Biochemist: The target is the protein with UniProt accession A9BAB2.

Target sequence: MRQRLTVSESKAIFHKEFPFVVPAVYRRLVDELIVELNLLKNQERFVADGVFAIGLTSIFLDFTKGYKPENQKGILLEAICKCTGFSASNLEQIALEAKKLANGLNTNEIKSLITDNNRDEKESTYKLINKNNHYSRIIAIGIYKLVDMQSNGFNKEEATENSYLDLVNNFGYTKERVEKDVNLYKSSLDKIEKALELIEMNIKDEKRRNKERVSRTKPGQ

Starting binder: SDEELYQRAESLKESGQFDQARDIFSRVVQRYPDHAKAWRELGRTLQEMGDYQRAVDSFRQAISMNPEDVDAYKRMAESLRRMGQYYEAIEMYYEAYYINPDDEQIWRALEEAWRLLEEE

Structure prediction before any mutation:
């Protein structure tokens, strides 16, 4: 019998650990992360390795770029992680270490790192960069970000943007699945940026209408 | 009357006469293309008949007119799942979850859809 949290239990813990209002524009991100982390935690092959940690922290930072108030952002990540059985500080440290390990490497050098079983005794099994980890969209983004060292951002030249696909089979995944998830990630970022712009426009319009309403003597309509 | 046609189609659907219900609901949405409830019921009827693609199309119309229709999102997701389009199903379940986050049926459906995607 497996001992695991249900998604409902994870969500209950989240509300206890994050006793603030999540702005509507971020609620889908939060809910998707809780569900996905809950499901991954229950998978036998899943390891919270460096590629996964890079993916998770990158997704969170990219989607919460405009989050207010800023001081709740770290508490939000901590709550998402804790409610699904992860440690945000541990994952952030693992992501940092994995980035340092891969720093300055080209795609072929990263392939060697993935396949080299005897490079470092501290990394002999599944330390920072693992193959055959349980697949997830988070891992797909981690692979993409691991290789995306020079370009910054999501719409890069084909030669630079697609070099992460050369690694995918070394991790034990299919190129088509990873590419689809990376493209969905990019599309989702565009959607949230547009939603934030609309929210700012509505706030400005509401302030203008409130000024006009206060200056009028119309009792009601 | 139009309300009588709608009610008759619902009665036919509930009695399992899906072909007749589909035909009447189709007439209602053709005459009243902004009839969100009729689009949703057409989608439900098509779903019962196993016509999942047309069900998805009908639910999408209902959602365009009533973006808060949790049932339409949930049923659209179910139809997508039955067609093996698991990522699209998961996205629609998240839409339903966003509207009604306390619905444990949505959480369970999400868990199952993710499991099916893993097995692919």
């Amino acid at each position: 019998m497996r001992q695991r949290l249900t998604v409902s239990e994870s969500k209950a813990i989240f509300h206890k650990e994050f006793p603030f209002v999540v702005p509507a524009v971020y609620r889908r991100l939060v809910d998707e992360l809780i569900v996905e982390l809950n499901l991954l935690k229950n998978q036998e092959r899943f390891v919270a390795d460096g590629v996964f940690a890079i993916g998770l922290t990158s997704i969170f930072l990219d989607f919460t770029k405009g989050y207010k108030p800023e001081n709740q952002k770290g508490i939000l990540l901590e709550a998402i992680c804790k409610c699904t059985g992860f440690s945000a500080s541990n994952l952030e440290q693992i992501a940092l270490e994995a980035k340092k390990l891969a720093n300055g490497l080209n795609t072929n050098e990263i392939k060697s790192l993935i396949t080299d079983n005897n490079r470092d005794e501290k990394e002999s099994t599944y330390k920072l960069i693992n193959k055959n980890n349980h697949y997830s969209r988070i891992i797909a983004i981690g692979i993409y970000k691991l290789v995306d060292m020079q370009s910054n951002g999501f719409n890069k030249e084909e030669a630079t943007e697609n070099s992460y696909l050369d690694l995918v089979n070394n991790f034990g995944y299919t190129k088509e699945r990873v590419e689809k998830d990376v493209n969905l990630y990019k599309s989702s970022l565009d959607k949230i940026e547009k939603a934030l712009e609309l929210i700012e426009m509505n706030i400005k319009d509401e302030k203008r209408r409130n000024k006009e309403r206060v200056s009028r003597t119309k009792p009601g309509q | 009357s139009d309300e009588e046609l709608y009610q008759r189609a619902e009665s036919l659907k509930e009695s399992g006469q899906f072909d007749q219900a589909r035909d009447i609901f189709s007439r209602v949405v053709q005459r009243y293309p902004d009839h969100a409830k009729a689009w949703r019921e057409l989608g439900r009827t098509l779903q019962e008949m196993g016509d999942y693609q047309r069900a998805v199309d009908s639910f999408r119309q209902a959602i365009s007119m009533n973006p808060e229709d949790v049932d339409a999102y949930k049923r659209m997701a179910e139809s997508l799942r039955r067609m093996g389009q698991y990522y699209e199903a998961i996205e629609m379940y998240y839409e339903a979850y966003y509207i009604n986050p306390d619905d444990e049926q949505i959480w369970r459906a999400l868990e199952e859809a993710w499991r099916l995607l893993e097995e692919e």

Structural biologist: All the structures and binding outcomes here are computed predictions, not measurements.

Biochemist: The first trial changes the binder by Y94W/W107Y/L117Y. The starting design has no reliable docked position, so the old residues have no contacts to assign. Would this be a gain or a loss for binding?

Structural biologist: Neither one; it is predicted to be just as poor. It still finds no convincing place on the target, and the starting design remains the incumbent.

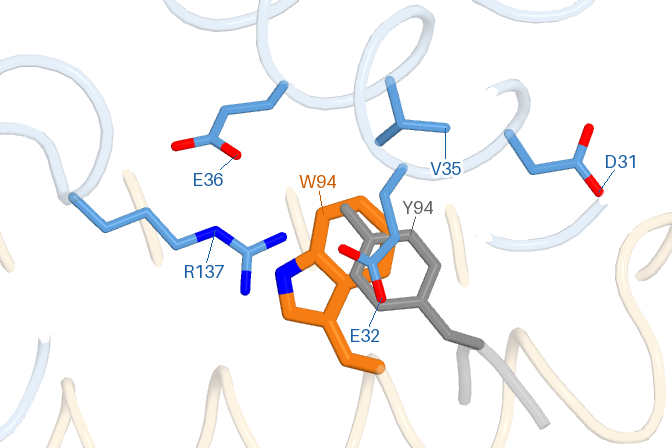
Y94W near target D31, E32, V35, E36 and R137, with the old side chain gray, the new one orange and target residues blue. The close-ups each come from a single predicted structure, whose polar contacts are dashed; the text counts only contacts that most of the models share.

Biochemist: From the same unplaced start, does Y94W/E95R/W107Y/E118Y represent an improvement?

Structural biologist: No; predicted binding is neither better nor worse. Docking remains too uncertain to interpret, and nothing carries forward.

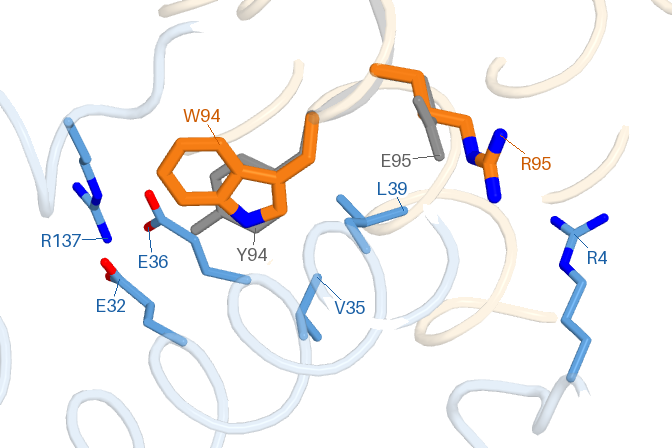
Y94W and E95R near target E32, V35, E36 and R137, with the old binder superimposed on the new pose.

Biochemist: I'm tempted to drop Y94W/E104D/R115A/L117Y, also made from the start. Would that mean missing a better binder?

Structural biologist: No, it is expected to bind equally poorly, again without trustworthy contacts. The incumbent stays.

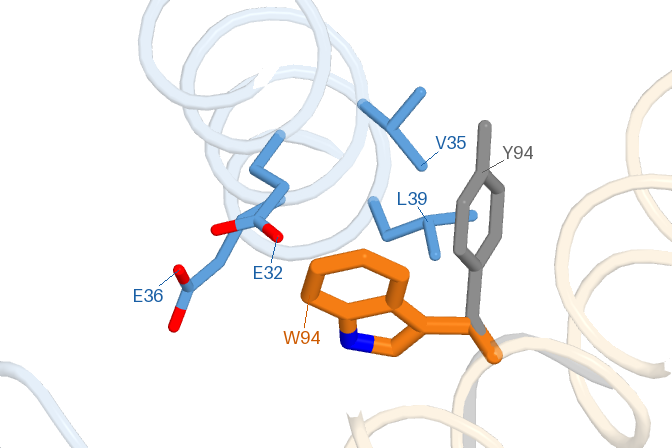
Y94W near target E32, V35, E36 and L39, with the old binder superimposed on the new pose.

Biochemist: Still with no contacts to go on, would Y94W/W114Y/E118Y/E119Y be a gain or a loss?

Structural biologist: A large predicted gain, and it becomes the incumbent. On binder helix 6, W94 lies against target R28, D31 and E32. On helix 7, Y114 hydrogen-bonds to target E32 and rests against V35 and E36. Binder Y118 hydrogen-bonds to target E36 and the R137 backbone, and meets Y135 and S136. Binder Y119 only grazes target Q43 and H134.

Tyrosine probably suits this acidic helix because its ring covers surface while its hydroxyl donates a hydrogen bond to a carboxylate. Y94W and E118Y appear together in the second trial without benefit, which hints at a role for W114Y, but no single change is isolated.

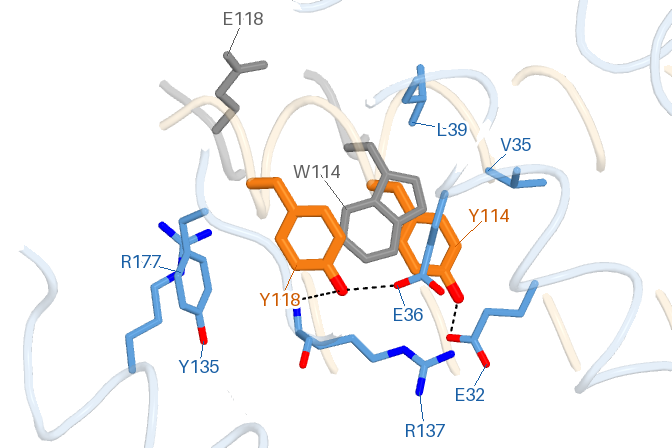
W114Y and E118Y near target E32, V35, E36, Y135 and R137.

Biochemist: W107E/Y118Q replaces that Y118, along with helix 7's W107, which contacts target V7, K11, D31 and V35. Is this variant an improvement?

Structural biologist: No, a predicted regression, so the incumbent stands. The binder docks differently: E107 touches target V7 and forms a salt bridge with K11, while binder Q118 reaches target R45 and H134. The new polar contacts apparently cannot make up for two lost aromatic rings.

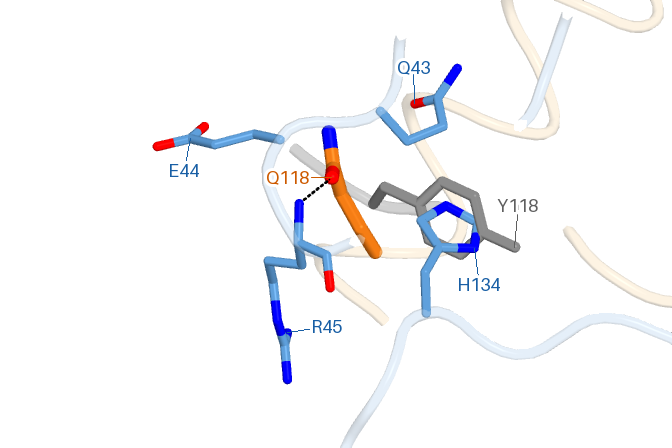
Y118Q near target Q43, E44, R45 and H134, with the old binder superimposed on the new pose.

Biochemist: W107K/E111Y/Y118H/E120Y alters the same two aromatics, plus E111, which sits against target V7 and L39, and terminal E120, which brushes target R177. If I dropped it, would I miss a better binder?

Structural biologist: No, drop it; predicted binding declines sharply, and no dependable pose remains. Losing W107 and Y118 is again a plausible cause, and binder K107 might repel target K11, though the four changes cannot be separated.

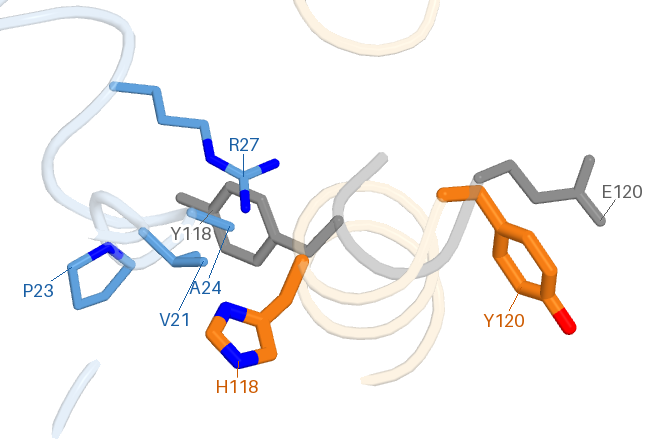
Y118H and E120Y near target V21, P23, A24 and R27, with the old binder superimposed on the new pose.

Biochemist: Next is E95R/Y97L/Y98E/W107Y/L117Y. On helix 6, E95 has no consistent contact, Y97 hydrogen-bonds to target D31, and Y98 leans on target R28. On helix 7, W107 occupies its patch, and L117's backbone hydrogen-bonds to target R177. A gain or a loss?

Structural biologist: A predicted gain, and all five changes carry forward. Binder Y107 keeps the packing against target V7, K11 and V35 and adds hydrogen bonds to K11 and D31. Binder Y117 keeps the backbone bond, lies along target R177 and hydrogen-bonds to D181, while binder Y87 lets go of target K180 and D181.

Binder positions 95, 97 and 98 now make no lasting contact. The new tyrosines are the likeliest contributors, each combining packing with hydrogen bonding, but neither is tested alone.

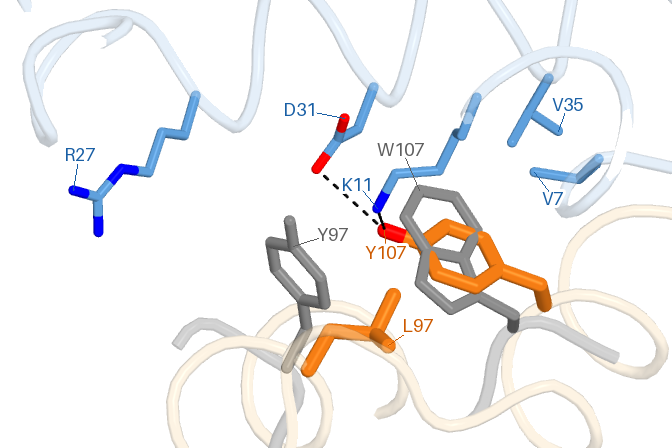
W107Y and Y97L near target V7, K11, R27, D31 and V35.

Biochemist: Consider Y87W/P101W/E104L/Y114K/Y117D. Helix 6's Y87 touches target L184, loop residue P101 skims target K11, and helix 7's E104, Y114 and Y117 hydrogen-bond to target S8, E32 and D181, respectively. Does it improve binding?

Structural biologist: No, a large predicted regression, with no credible docking; the incumbent holds. I suspect the loss of two interface tyrosines, with binder D117 also placing negative charge near target D181. The other changes may contribute too.

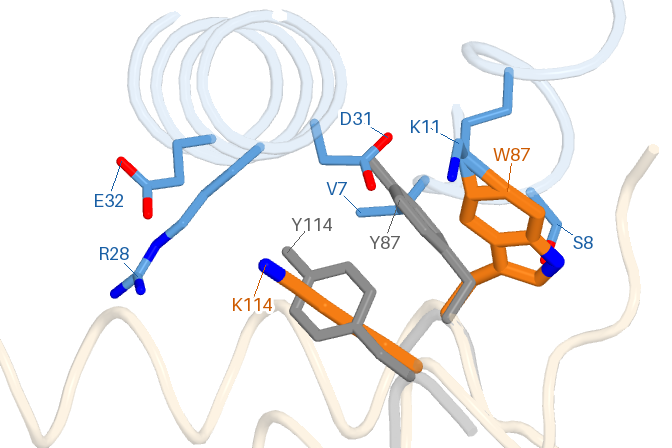
Y114K and Y87W with target V7, K11, R28, D31 and E32, the old binder superimposed on the new pose.

Biochemist: R22I/I24K/S58A/N100D/Y119E mostly alters residues without stable contacts, in helix 2, helix 4 and a loop. Y119, though, now touches target L39 and H134 and hydrogen-bonds to Q43. Would dropping this variant mean missing a better binder?

Structural biologist: Yes, keep it; it is predicted to bind better and becomes the incumbent. Binder E119 only grazes target Q43 and H134, and the other four stay out of the interface. The contacts don't explain this gain.

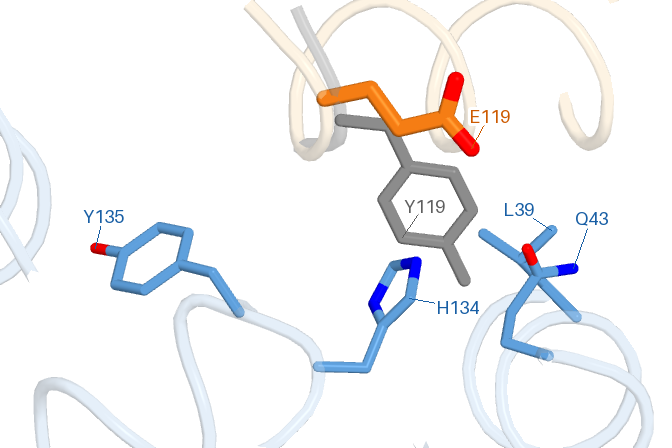
Y119E near target L39, Q43, H134 and Y135.

Biochemist: In I22R/R115A, I22 lies outside the interface, while helix 7's R115 rests on target L39. Would that be a gain or a loss?

Structural biologist: Neither one, as modelled, so the incumbent stays. Binder A115 still touches target L39, suggesting that this contact needs neither arginine's length nor its charge.

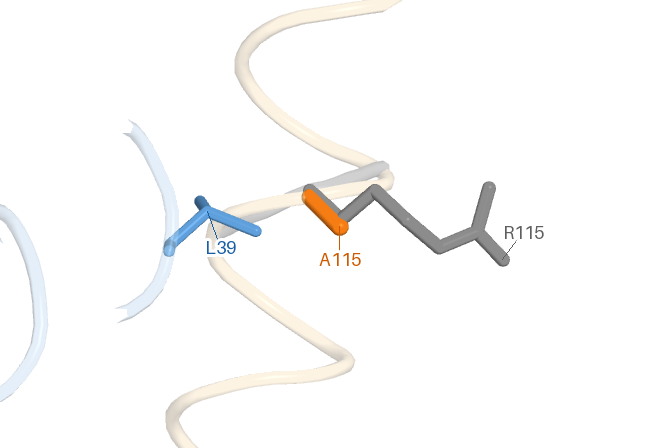
R115A beside target L39.

Biochemist: R95, on helix 6, has no regular partner on the target. Does R95A represent an improvement?

Structural biologist: No; computed binding is neither better nor worse, and R95 is retained. Alanine has no partner either, so the position probably matters little, despite some shifted contacts elsewhere.

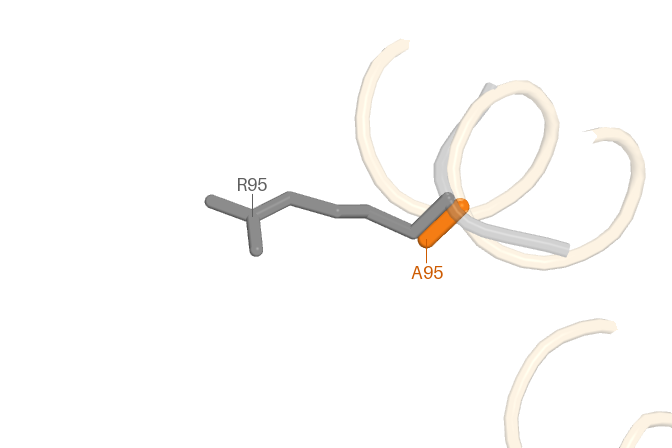
R95A, with no target residue close enough to draw.

Biochemist: Helix 7's L110 only just reaches target V35. I'm tempted to drop L110V from the panel. Would I miss a better binder?

Structural biologist: No, it is predicted to bind about the same, so L110 stays. Binder V110 does settle against target V35, but either aliphatic side chain seems adequate here.

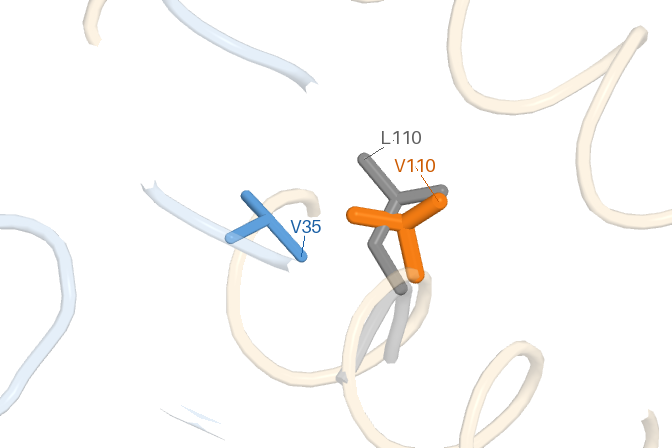
L110V beside target V35.

Biochemist: R108 is also on helix 7, but without a persistent contact. Would R108A be a gain or a loss?

Structural biologist: Neither one in the predictions, and it isn't adopted. A108 doesn't engage the target either. Binder E111 gains hydrogen bonds to target N38 and the L39 backbone, while binder E104 loses its bond to target S8, apparently with little net effect.

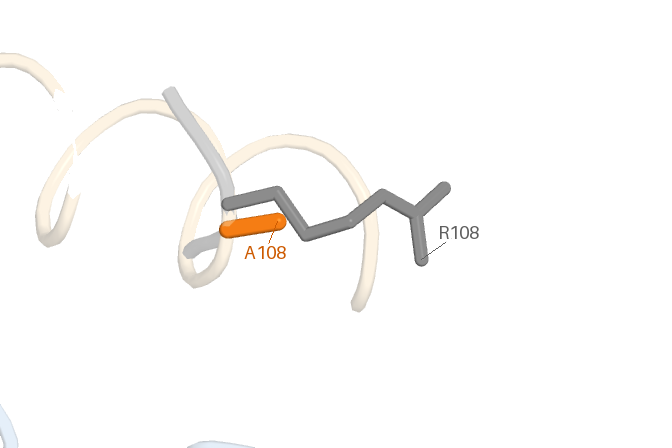
R108A, with no target residue close enough to draw.

Biochemist: I22R/D100N/R115A restores two starting residues outside the interface and trims R115, the neighbor of target L39. Is that an improvement?

Structural biologist: No; expected binding is about level, and the incumbent remains. Binder A115 again touches target L39. The reversions suggest that R22I and N100D are not essential to the earlier gain, leaving I24K, S58A and Y119E unresolved.

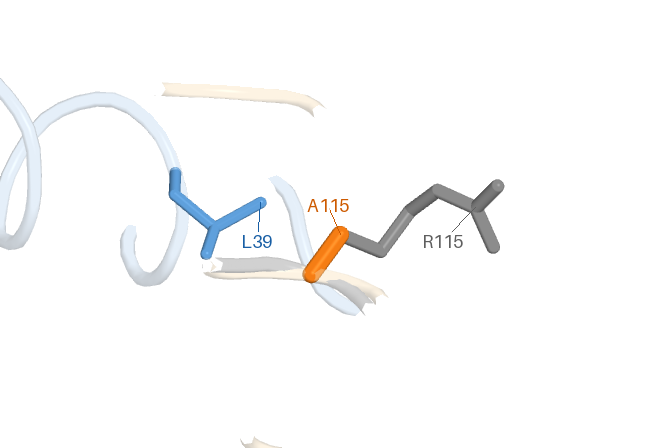
R115A beside target L39.

Biochemist: Which design is best overall?

Structural biologist: The one from the ninth trial, predicted to bind far better than the start, with a confidently modelled interface. It carries R22I/I24K/S58A/Y94W/E95R/Y97L/Y98E/N100D/W107Y/W114Y/L117Y/E118Y.

Final binder: SDEELYQRAESLKESGQFDQAIDKFSRVVQRYPDHAKAWRELGRTLQEMGDYQRAVDAFRQAISMNPEDVDAYKRMAESLRRMGQYYEAIEMYWRALEIDPDDEQIYRALEEAYRLYYEE

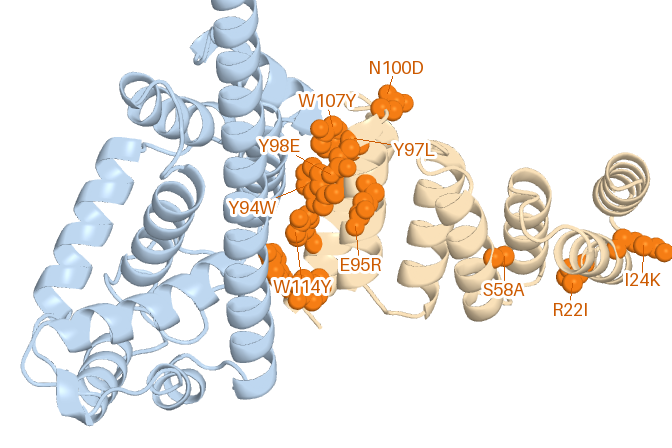
The final complex, with the target pale blue, the binder pale orange and side chains that differ from the start as orange spheres.

Biochemist: So what does this target want from a binder?

Structural biologist: The predictions favor aromatic side chains that both pack and hydrogen-bond to its acidic residues. Helix 7 supplies four tyrosines: Y107 for target K11 and D31, Y114 for target E32, Y117 for target R177 and D181, and Y118 for target E36 and the R137 backbone. Helix 6 supports them, with W94 across target R28, D31 and E32, E91 salt-bridged to target R28, and Y87 against target L184. Because the aromatic changes arrive in groups, their individual shares remain uncertain.

Binder positions 95, 108 and 115 tolerate alanine, 110 tolerates valine, and E104's hydrogen bond to target S8 looks dispensable. The predictions disfavor trading the large aromatics at 107, 114, 117 and 118 for charged or smaller polar residues: every variant that does so is modelled to bind worse, with its pose shifted or lost.